# Editing a nanobody against glutaredoxin

The starting design was a 117-residue nanobody modelled against glutaredoxin, a small redox protein.

Target sequence: MATSDRIRALVTDNEIVVFMKGVPAAPQCGFSAGVVKVLDAIGRPYVGVNVLDDPFLREGIKEYSDWPTLPQVYVRGEFIGGCDIVRDMYAAGELQALLAGQSA

Starting nanobody: QVQLQESGGGLVQAGGSLRLSCAASGSIISGFFNGWYRQAPGKQRELVAVIFNNSYSAADSVKGRFTISRDNAKNTVYLQMDSLRPEDTAVYYCNARHIRKRRDRYWGQGTQVTVSS

Structure prediction before any mutation:
Amino acid sequence: MATSDRIRALVTDNEIVVFMKGVPAAPQCGFSAGVVKVLDAIGRPYVGVNVLDDPFLREGIKEYSDWPTLPQVYVRGEFIGGCDIVRDMYAAGELQALLAGQSA
Amino acid sequence: QVQLQESGGGLVQAGGSLRLSCAASGSIISGFFNGWYRQAPGKQRELVAVIFNNSYSAADSVKGRFTISRDNAKNTVYLQMDSLRPEDTAVYYCNARHIRKRRDRYWGQGTQVTVSS
């Protein structure tokens, strides 16, 4: 299975996915910790995927999203941003509204 | 630089409907998170509805009455407002936030909606 197919399965099979450095219980960079704090405050189930254990996944996710850094947050199969954008959306209430909403 | 322009506001009786449009000078569909906000006199601006790709939601206060949508070909975001109430009276603003360019967040100038009893 190609790395892009694996990524697609992860983000389509789970409503909220964060590709990150470390795991939600133990983030290994400040940016990944920042996203975890936001997602935990929202309180919806999410999947944390640790890219540090998988160099092919770490490089593959950057190509998949066309975004060069971690963390990366996906909602209903769509990349919605990294740490800074996700924190800004949370502060504005936009992320909470998006997660509470519908998918067409 | 993206410029946003709202239209479709006006005076309407309670129970009536309006459709607001947000047109843009540049693309606001691909890579953008779109929203509608409103600000009543003496109140803080509040989020009304959001849309990103196929995901959308309305705030609890207007859920079931307001629907956000978009037309990719026209590069336009809409807010359909049904069963309007006097408390919906406000200036309505559209917003576009780029998901990759943090500083690329754009606001329209607003359109007045006034709901008479």
């Amino acid at each position: 299975m190609a790395t892009s197919d694996r990524i697609r399965a992860l983000v389509t099979d789970n409503e909220i996915v964060v590709f990150m450095k470390g795991v939600p219980a133990a983030p290994q960079c400040g940016f990944s910790a920042g996203v975890v704090k936001v997602l935990d405050a929202i309180g919806r189930p999410y999947v944390g995927v640790n890219v540090l254990d998988d160099p092919f996944l770490r490089e593959g996710i950057k190509e998949y999203s066309d975004w060069p850094t971690l963390p990366q947050v996906y909602v209903r199969g769509e990349f919605i941003g990294g740490c800074d954008i996700v924190r800004d959306m949370y502060a504005a209430g936009e992320l909470q509204a998006l997660l509470a909403g519908q998918s067409a | 630089q993206v410029q946003l322009q709202e239209s479709g506001g006006g005076l309407v009786q309670a129970g009536g409907s309006l459709r607001l449009s947000c047109a843009a000078s540049g693309s606001i569909i691909s890579g953008f998170f779109n929203g509608w906000y409103r600000q009543a006199p003496g109140k803080q601006r509040e989020l009304v509805a959001v849309i990103f790709n196929n995901s959308y939601s309305a705030a609890d206060s207007v859920k079931g009455r307001f629907t956000i949508s978009r037309d990719n070909a026209k590069n336009t975001v809409y807010l359909q407002m049904d069963s309007l109430r006097p408390e919906d009276t406000a200036v309505y603003y559209c917003n576009a936030r780029h998901i990759r360019k943090r500083r690329d967040r754009y606001w329209g100038q607003g359109t007045q909606v006034t709901v008479s009893s």

Numbering runs sequentially along each chain, without an antibody scheme. The nanobody's CDR1 and CDR2 covered a hydrophobic patch formed by target Ile80, Met89 and Leu98, and CDR2 also ran alongside the target's C-terminal tail. Arginines in CDR3 reached target Asp84, Asp88, Glu94 and the loop around Trp67, while framework Tyr37 and Leu47 also met target Glu94.

All structures here were predicted, and all outcomes came from scoring those modelled interfaces, not from measurement. Each variant carried one edit to the baseline, meaning the best design up to that point.

## 1. Position 52 in CDR2

Leucine in place of Phe52 was predicted to be very harmful. The phenylalanine had rested against target Ile80. Leucine kept that contact and added target Leu98, but binder Arg97 and Arg102 lost their packing against target Asp88 and Ile85, respectively. The flat ring may have set the fit in a way that a branched side chain could not.

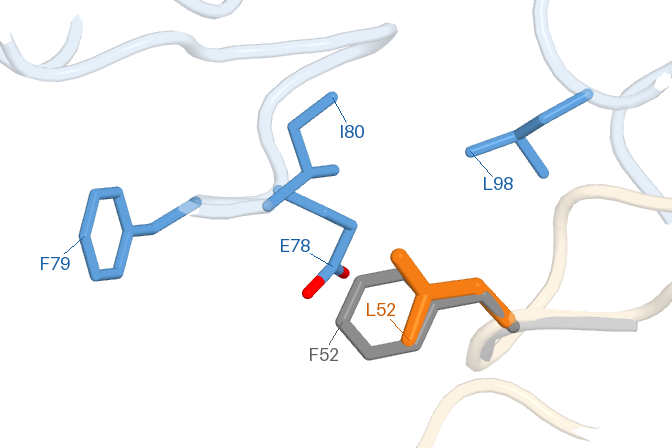
Leucine in place of Phe52 near target Glu78, Phe79, Ile80 and Leu98, with the old side chain gray, the new one orange and target residues blue. Dashes in these pictures mark polar contacts in a single prediction; a bond that most other predictions lack is treated as absent in the text.

## 2. Position 95 in CDR3

Serine in place of Asn95 ranked better and became the baseline. Both side chains only grazed target Glu94, and binder Val50 lost its contact with target Leu98. The contacts did not explain the improvement.

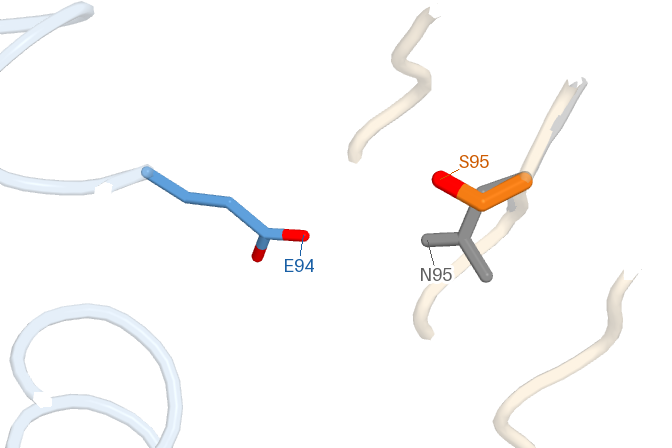
Serine in place of Asn95, with target Glu94.

## 3. Position 102 in CDR3

With tyrosine in place of Arg102, the nanobody was expected to be a much weaker binder. Tyrosine still lay against target Asp84 and Ile85, but the arginine's salt bridges to target Asp84 and Asp88 disappeared. Extra CDR2 packing did not compensate, suggesting that this acidic stretch of helix called for positive charge.

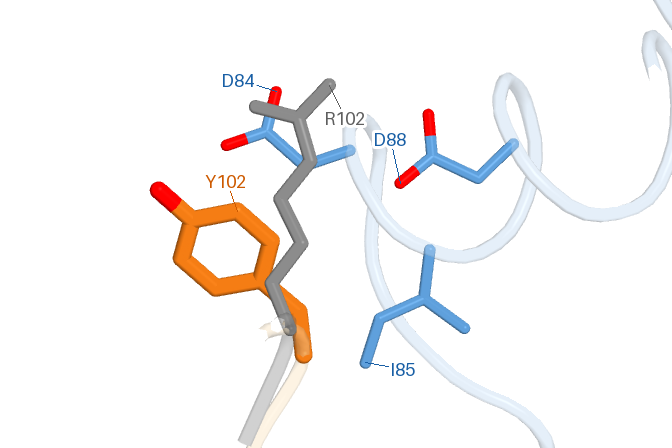
Tyrosine in place of Arg102, with target Asp84, Ile85 and Asp88.

## 4. Position 56 in CDR2

Threonine in place of Tyr56 was inferior by the score. Tyrosine had made a backbone-to-backbone hydrogen bond with target Gln102 and lain against that residue and target Ala104. Threonine lost all this and merely brushed target Gly101 and Gln102. The large ring probably gave the tail a surface to settle on.

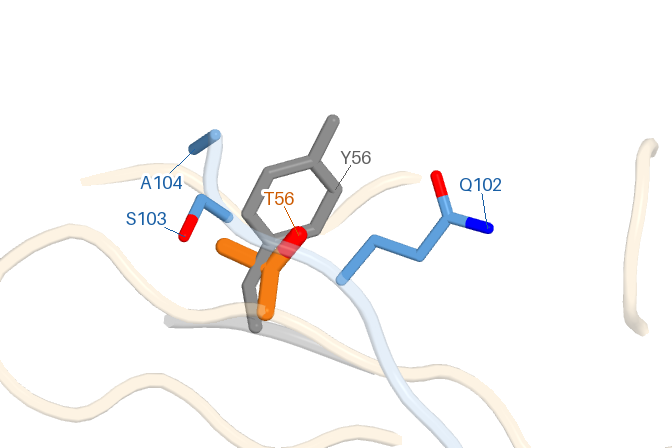
Threonine in place of Tyr56, with target Gln102, Ser103 and Ala104.

## 5. Position 55 in CDR2

Isoleucine in place of Ser55 was predicted to be helpful, and it was carried forward alongside Ser95. Serine's hydrogen bond to target Arg76 gave way to packing against target Val75, Arg76 and Leu98, and binder Tyr56 gained a further hydrogen bond to target Gln102. Covering the nonpolar valine and leucine was apparently worth more than the serine's polar contact.

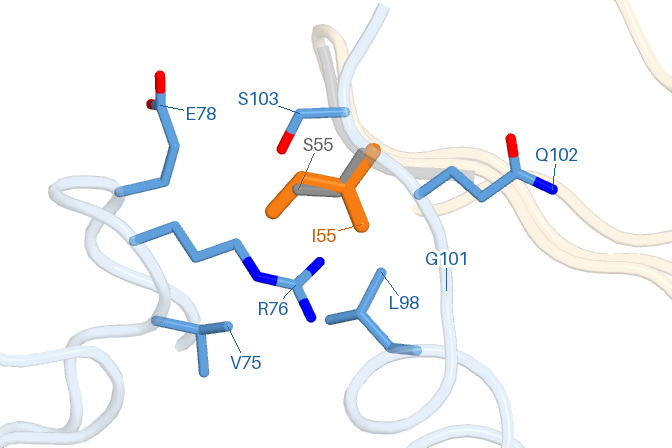
Isoleucine in place of Ser55, with target residues including Val75, Arg76, Glu78 and Leu98.

## 6. Position 33 in CDR1

Tyrosine in place of Phe33 ranked far worse. Phenylalanine had sat against target Met89, Glu94 and Leu98. Tyrosine traded the Glu94 contact for packing against target Ile80 and a hydrogen bond to its backbone. Despite that bond, the added hydroxyl may have been too bulky or too polar for this largely hydrophobic spot.

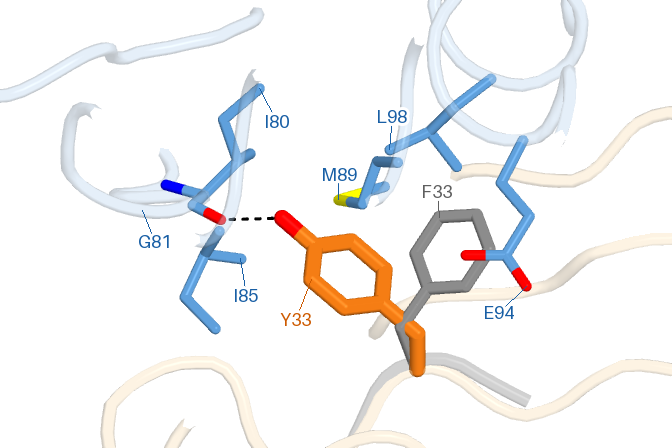
Tyrosine in place of Phe33, with target residues including Ile80, Met89, Glu94 and Leu98.

## 7. Position 102 in CDR3

The variant with asparagine in place of Arg102 was predicted to bind much worse. The short, neutral side chain hardly reached target Ile85 and gave up the salt bridges to target Asp84 and Asp88. As with tyrosine, losing the charge was the likely problem, here compounded by lost packing.

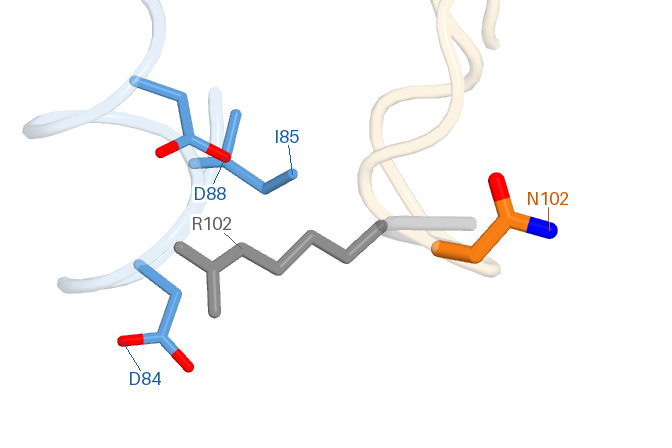
Asparagine in place of Arg102, with target Asp84, Ile85 and Asp88.

## 8. Position 50 in CDR2

Asparagine in place of Val50 was markedly inferior by the score. Valine's contact with target Ala97 was replaced by a hydrogen bond to the backbone of target Glu94, and binder Phe33 lost its contact with that glutamate. One bond probably could not repay the cost of placing a polar amide against the nonpolar face of this helix.

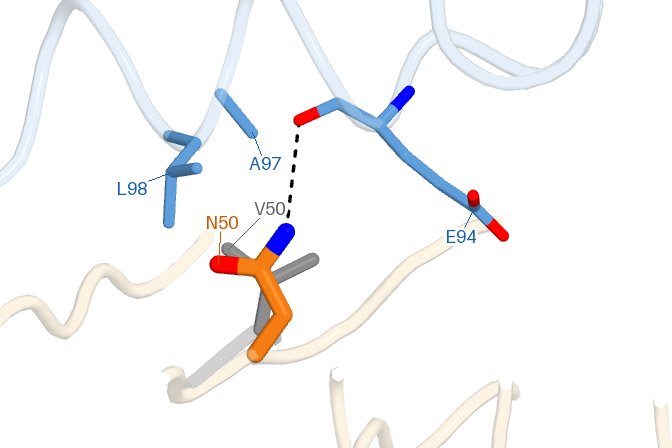
Asparagine in place of Val50, with target Glu94, Ala97 and Leu98.

## 9. Position 100 in CDR3

Putting tyrosine in place of Arg100 was predicted to do considerable harm. Arginine had stretched along target Trp67 and Phe79 and hydrogen-bonded to the backbone of target Ser65. Tyrosine retained only the Trp67 contact. A rigid ring seemed unable to combine packing with a well-placed hydrogen-bond donor as the long, flexible arginine had.

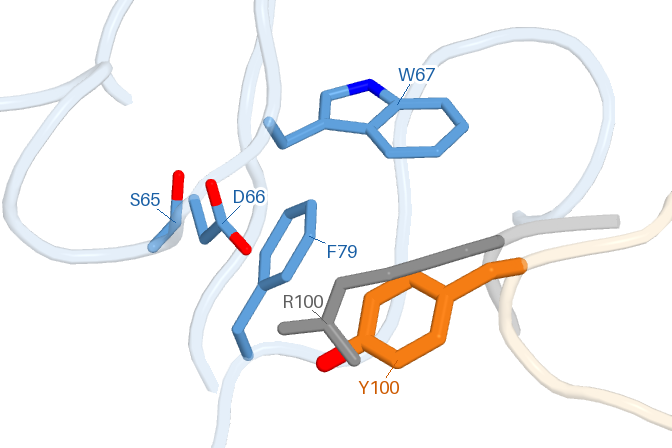
Tyrosine in place of Arg100, with target Ser65, Asp66, Trp67 and Phe79.

## 10. Position 56 in CDR2

Asparagine in place of Tyr56 gave a design expected to be a weaker binder. The backbone pairing with target Gln102 survived, but the additional hydrogen bond to that residue went, as did the packing against it and target Ala104. This suggested that the ring contributed something beyond the backbone pairing.

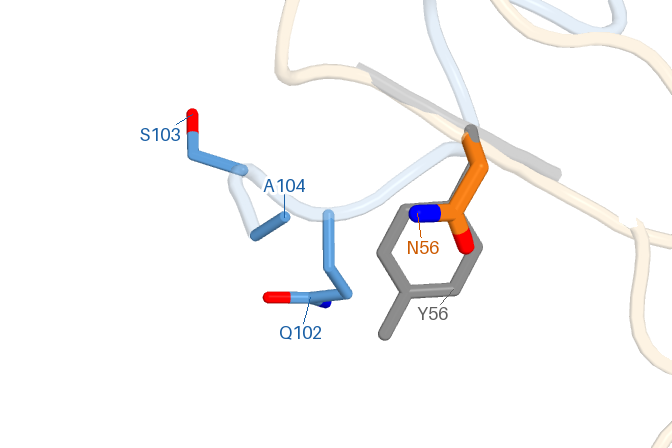
Asparagine in place of Tyr56, with target Gln102, Ser103 and Ala104.

## 11. Position 99 in CDR3

With serine in place of Ile99, the design ranked much worse. Isoleucine had nestled against target Phe79 and Ile80, whereas serine only skimmed target Ile80, Gly81 and Ile85. Binder Arg97 and Arg102 also lost some packing. The isoleucine plausibly anchored CDR3 on the hydrophobic strand, helping to position its charged neighbors.

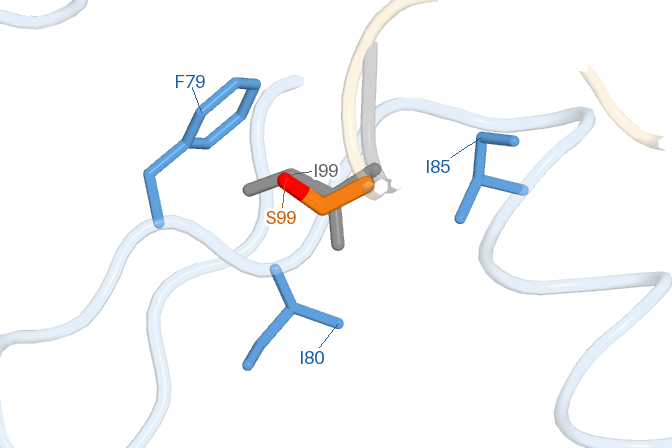
Serine in place of Ile99, with target Phe79, Ile80 and Ile85.

## 12. Position 33 in CDR1

Leucine in place of Phe33 was superior by the score and joined Ser95 and Ile55 in the baseline. It met the same target residues as phenylalanine: Met89, Glu94 and Leu98. Nearby, binder Ile99 gained contact with target Met89, binder Ser57 settled against target Ala97, and binder Ile55 swapped target Arg76 for Glu78. A smaller hydrophobic side chain may have let the surfaces close more snugly, which would also fit tyrosine's poor showing.

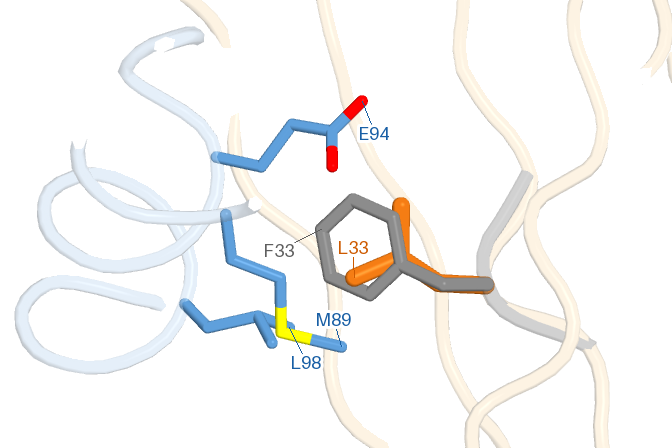
Leucine in place of Phe33, with target Met89, Glu94 and Leu98.

## 13. Position 56 in CDR2

Glycine in place of Tyr56 was predicted to bind worse. Only faint contact with target Gly101 and Gln102 remained, without the backbone hydrogen bond or the packing against target Gln102 and Ala104. Binder Phe52 and Ile55 picked up other contacts, but these apparently could not replace the ring's support for the tail.

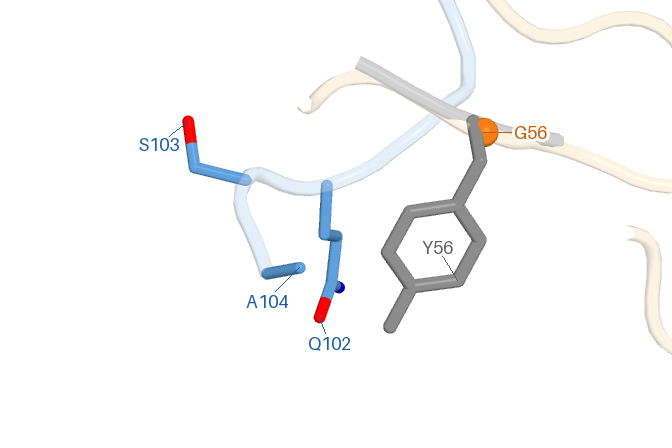
Glycine in place of Tyr56, with target Gln102, Ser103 and Ala104.

## 14. Position 56 in CDR2

Proline in place of Tyr56 was predicted to be severely harmful. It scarcely met target Gly101 and lost tyrosine's hold on target Gln102 and Ala104, while binder Leu33 came away from target Met89 and Leu98. Proline has no amide hydrogen and restricts the backbone, so distortion reaching the hydrophobic patch may explain why it cost more than the other replacements here.

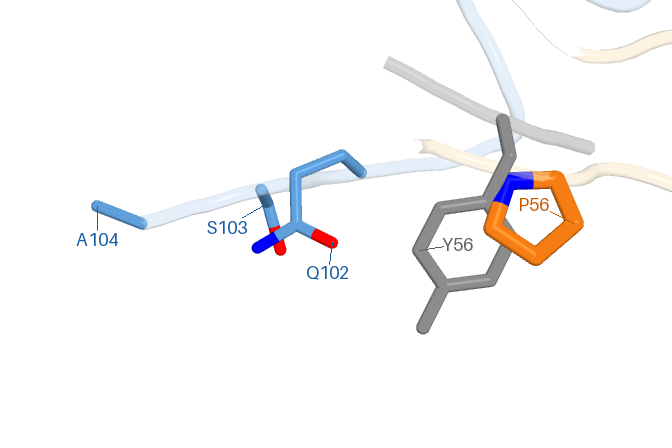
Proline in place of Tyr56, with target Gln102, Ser103 and Ala104.

## 15. Position 33 in CDR1

Aspartate in place of Leu33 ranked far worse. The complex could not be placed with confidence, so no new contacts could be read from it. Leucine had lain against target Met89, Glu94 and Leu98, and a carboxylate there would presumably be both poorly solvated and repelled by the glutamate.

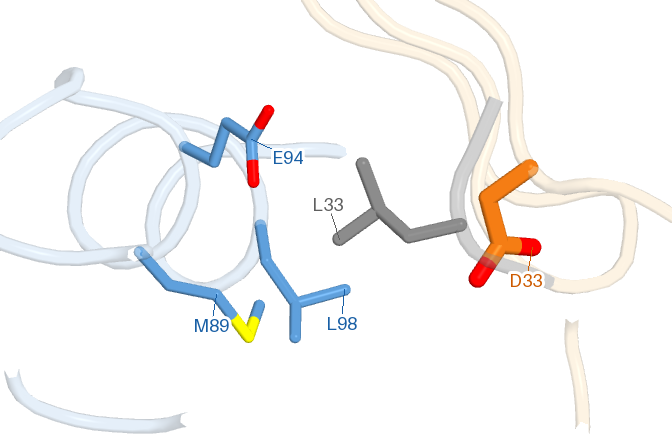
Aspartate in place of Leu33, with target Met89, Glu94 and Leu98.

## 16. Position 53 in CDR2

Glycine in place of Asn53 was predicted to be harmless, ranking about level with the baseline, which stayed unchanged. Asparagine's hydrogen bond and packing with target Glu78 dwindled to a slight touch, while binder Ile55 gained contact with target Gly101. The bond may have been worth little because water could serve the glutamate just as well.

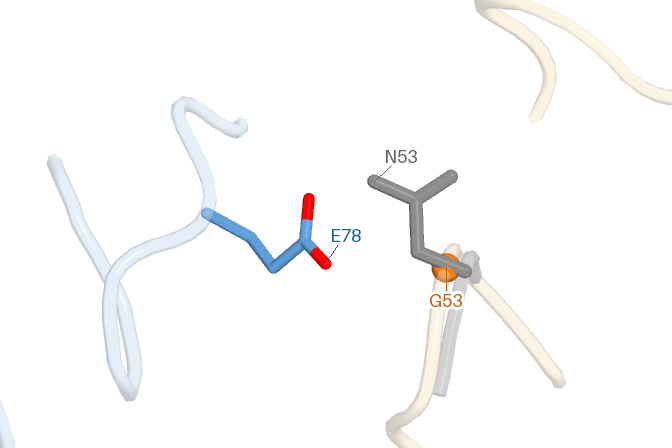
Glycine in place of Asn53, with target Glu78.

## 17. Position 100 in CDR3

Histidine in place of Arg100 was expected to make a far weaker binder. In this baseline, arginine hydrogen-bonded to the backbone of target Ser65 and Asp66 while lying along target Trp67 and Phe79. Histidine kept only Phe79 and was probably too short to reach that backbone. Binder Lys101 took up contact with target Trp67 without rescuing the design.

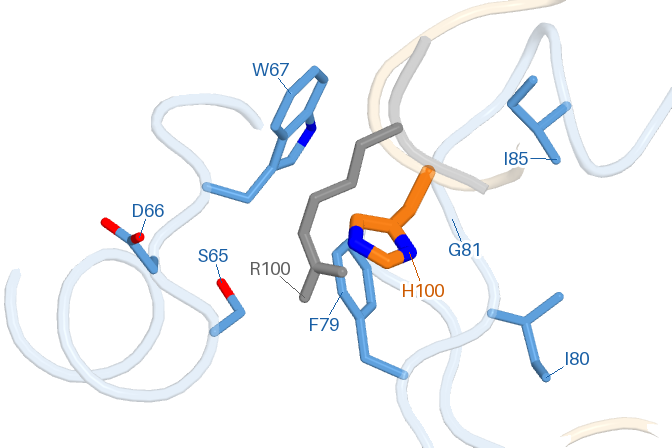
Histidine in place of Arg100, with target residues including Ser65, Asp66, Trp67 and Phe79.

## 18. Position 100 in CDR3

By the score, glycine in place of Arg100 was greatly inferior. The hydrogen bonds to the target loop and the aromatic packing vanished, leaving marginal contact with target Trp67 and Ile85. Binder Arg103 formed a new salt bridge with target Asp88, but a charge pair elsewhere seemed no substitute for arginine's fit at this site.

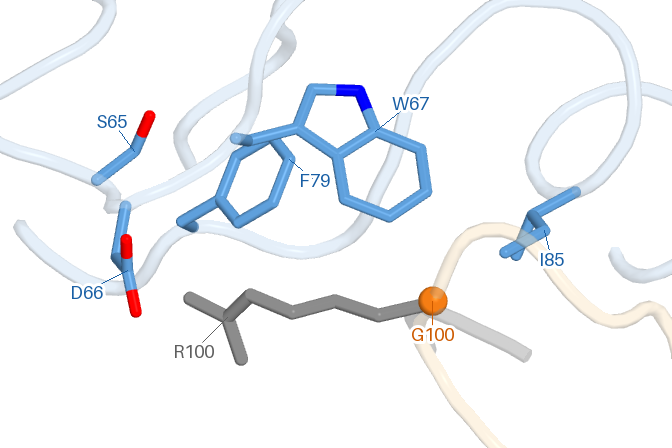
Glycine in place of Arg100, with target Ser65, Asp66, Trp67, Phe79 and Ile85.

## 19. Position 100 in CDR3

Tyrosine in place of Arg100, now on the baseline containing Leu33, was predicted to bind far worse. This time the ring touched target Phe79 instead of Trp67, and binder Arg103 bridged to target Asp88. Like every replacement tried here, it failed to hydrogen-bond to the target loop's backbone or to span both aromatic residues, the likely common cause.

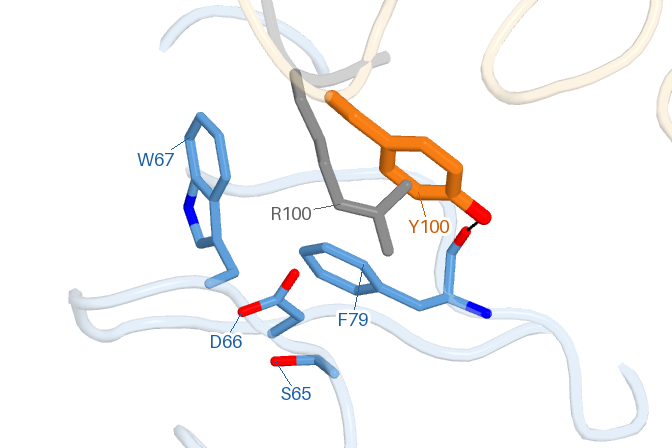
Tyrosine in place of Arg100, with target Ser65, Asp66, Trp67 and Phe79.

## The best design and what the target wants

The best design was variant 12, carrying serine in place of Asn95, isoleucine in place of Ser55 and leucine in place of Phe33. It ranked far better than the start, and its interface was predicted with confidence.

Final nanobody: QVQLQESGGGLVQAGGSLRLSCAASGSIISGFLNGWYRQAPGKQRELVAVIFNNIYSAADSVKGRFTISRDNAKNTVYLQMDSLRPEDTAVYYCSARHIRKRRDRYWGQGTQVTVSS

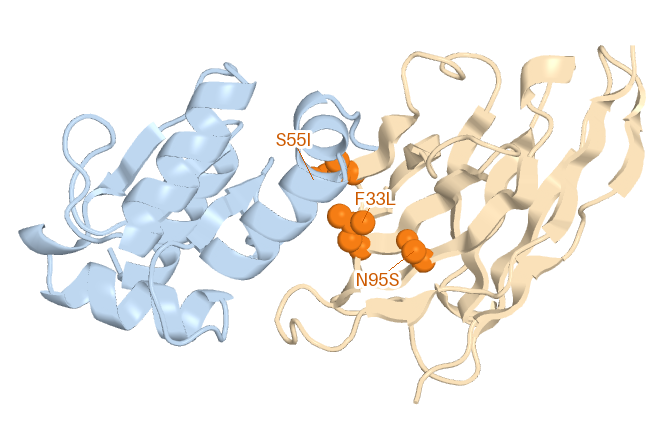
The whole final complex, with the target pale blue, the binder pale orange and side chains that differ from the start as orange spheres.

The predictions favored well-fitted hydrophobic side chains over target Val75, Phe79, Ile80, Met89, Ala97 and Leu98. On the binder, that meant leucine at 33, valine at 50, phenylalanine at 52, and isoleucine at 55 and 99. Shape mattered too, since leucine outranked phenylalanine at 33 but fell well short of it at 52.

Around that patch, they favored binder Arg100 against the target's Ser65 to Trp67 loop, binder Arg102 against target Asp84 and Asp88, and binder Tyr56 along the tail. Serine was preferred to asparagine at binder position 95 for unclear reasons, and binder Asn53 appeared dispensable. Binder Tyr37, Arg97 and Arg105 made polar contacts with target Glu94 but were never edited, so their importance remained untested.

The predictions argued against replacing Arg100 or Arg102, removing the ring at 56 (especially for proline), and putting polar or charged groups at 33, 50 or 99, even when doing so bought a new hydrogen bond.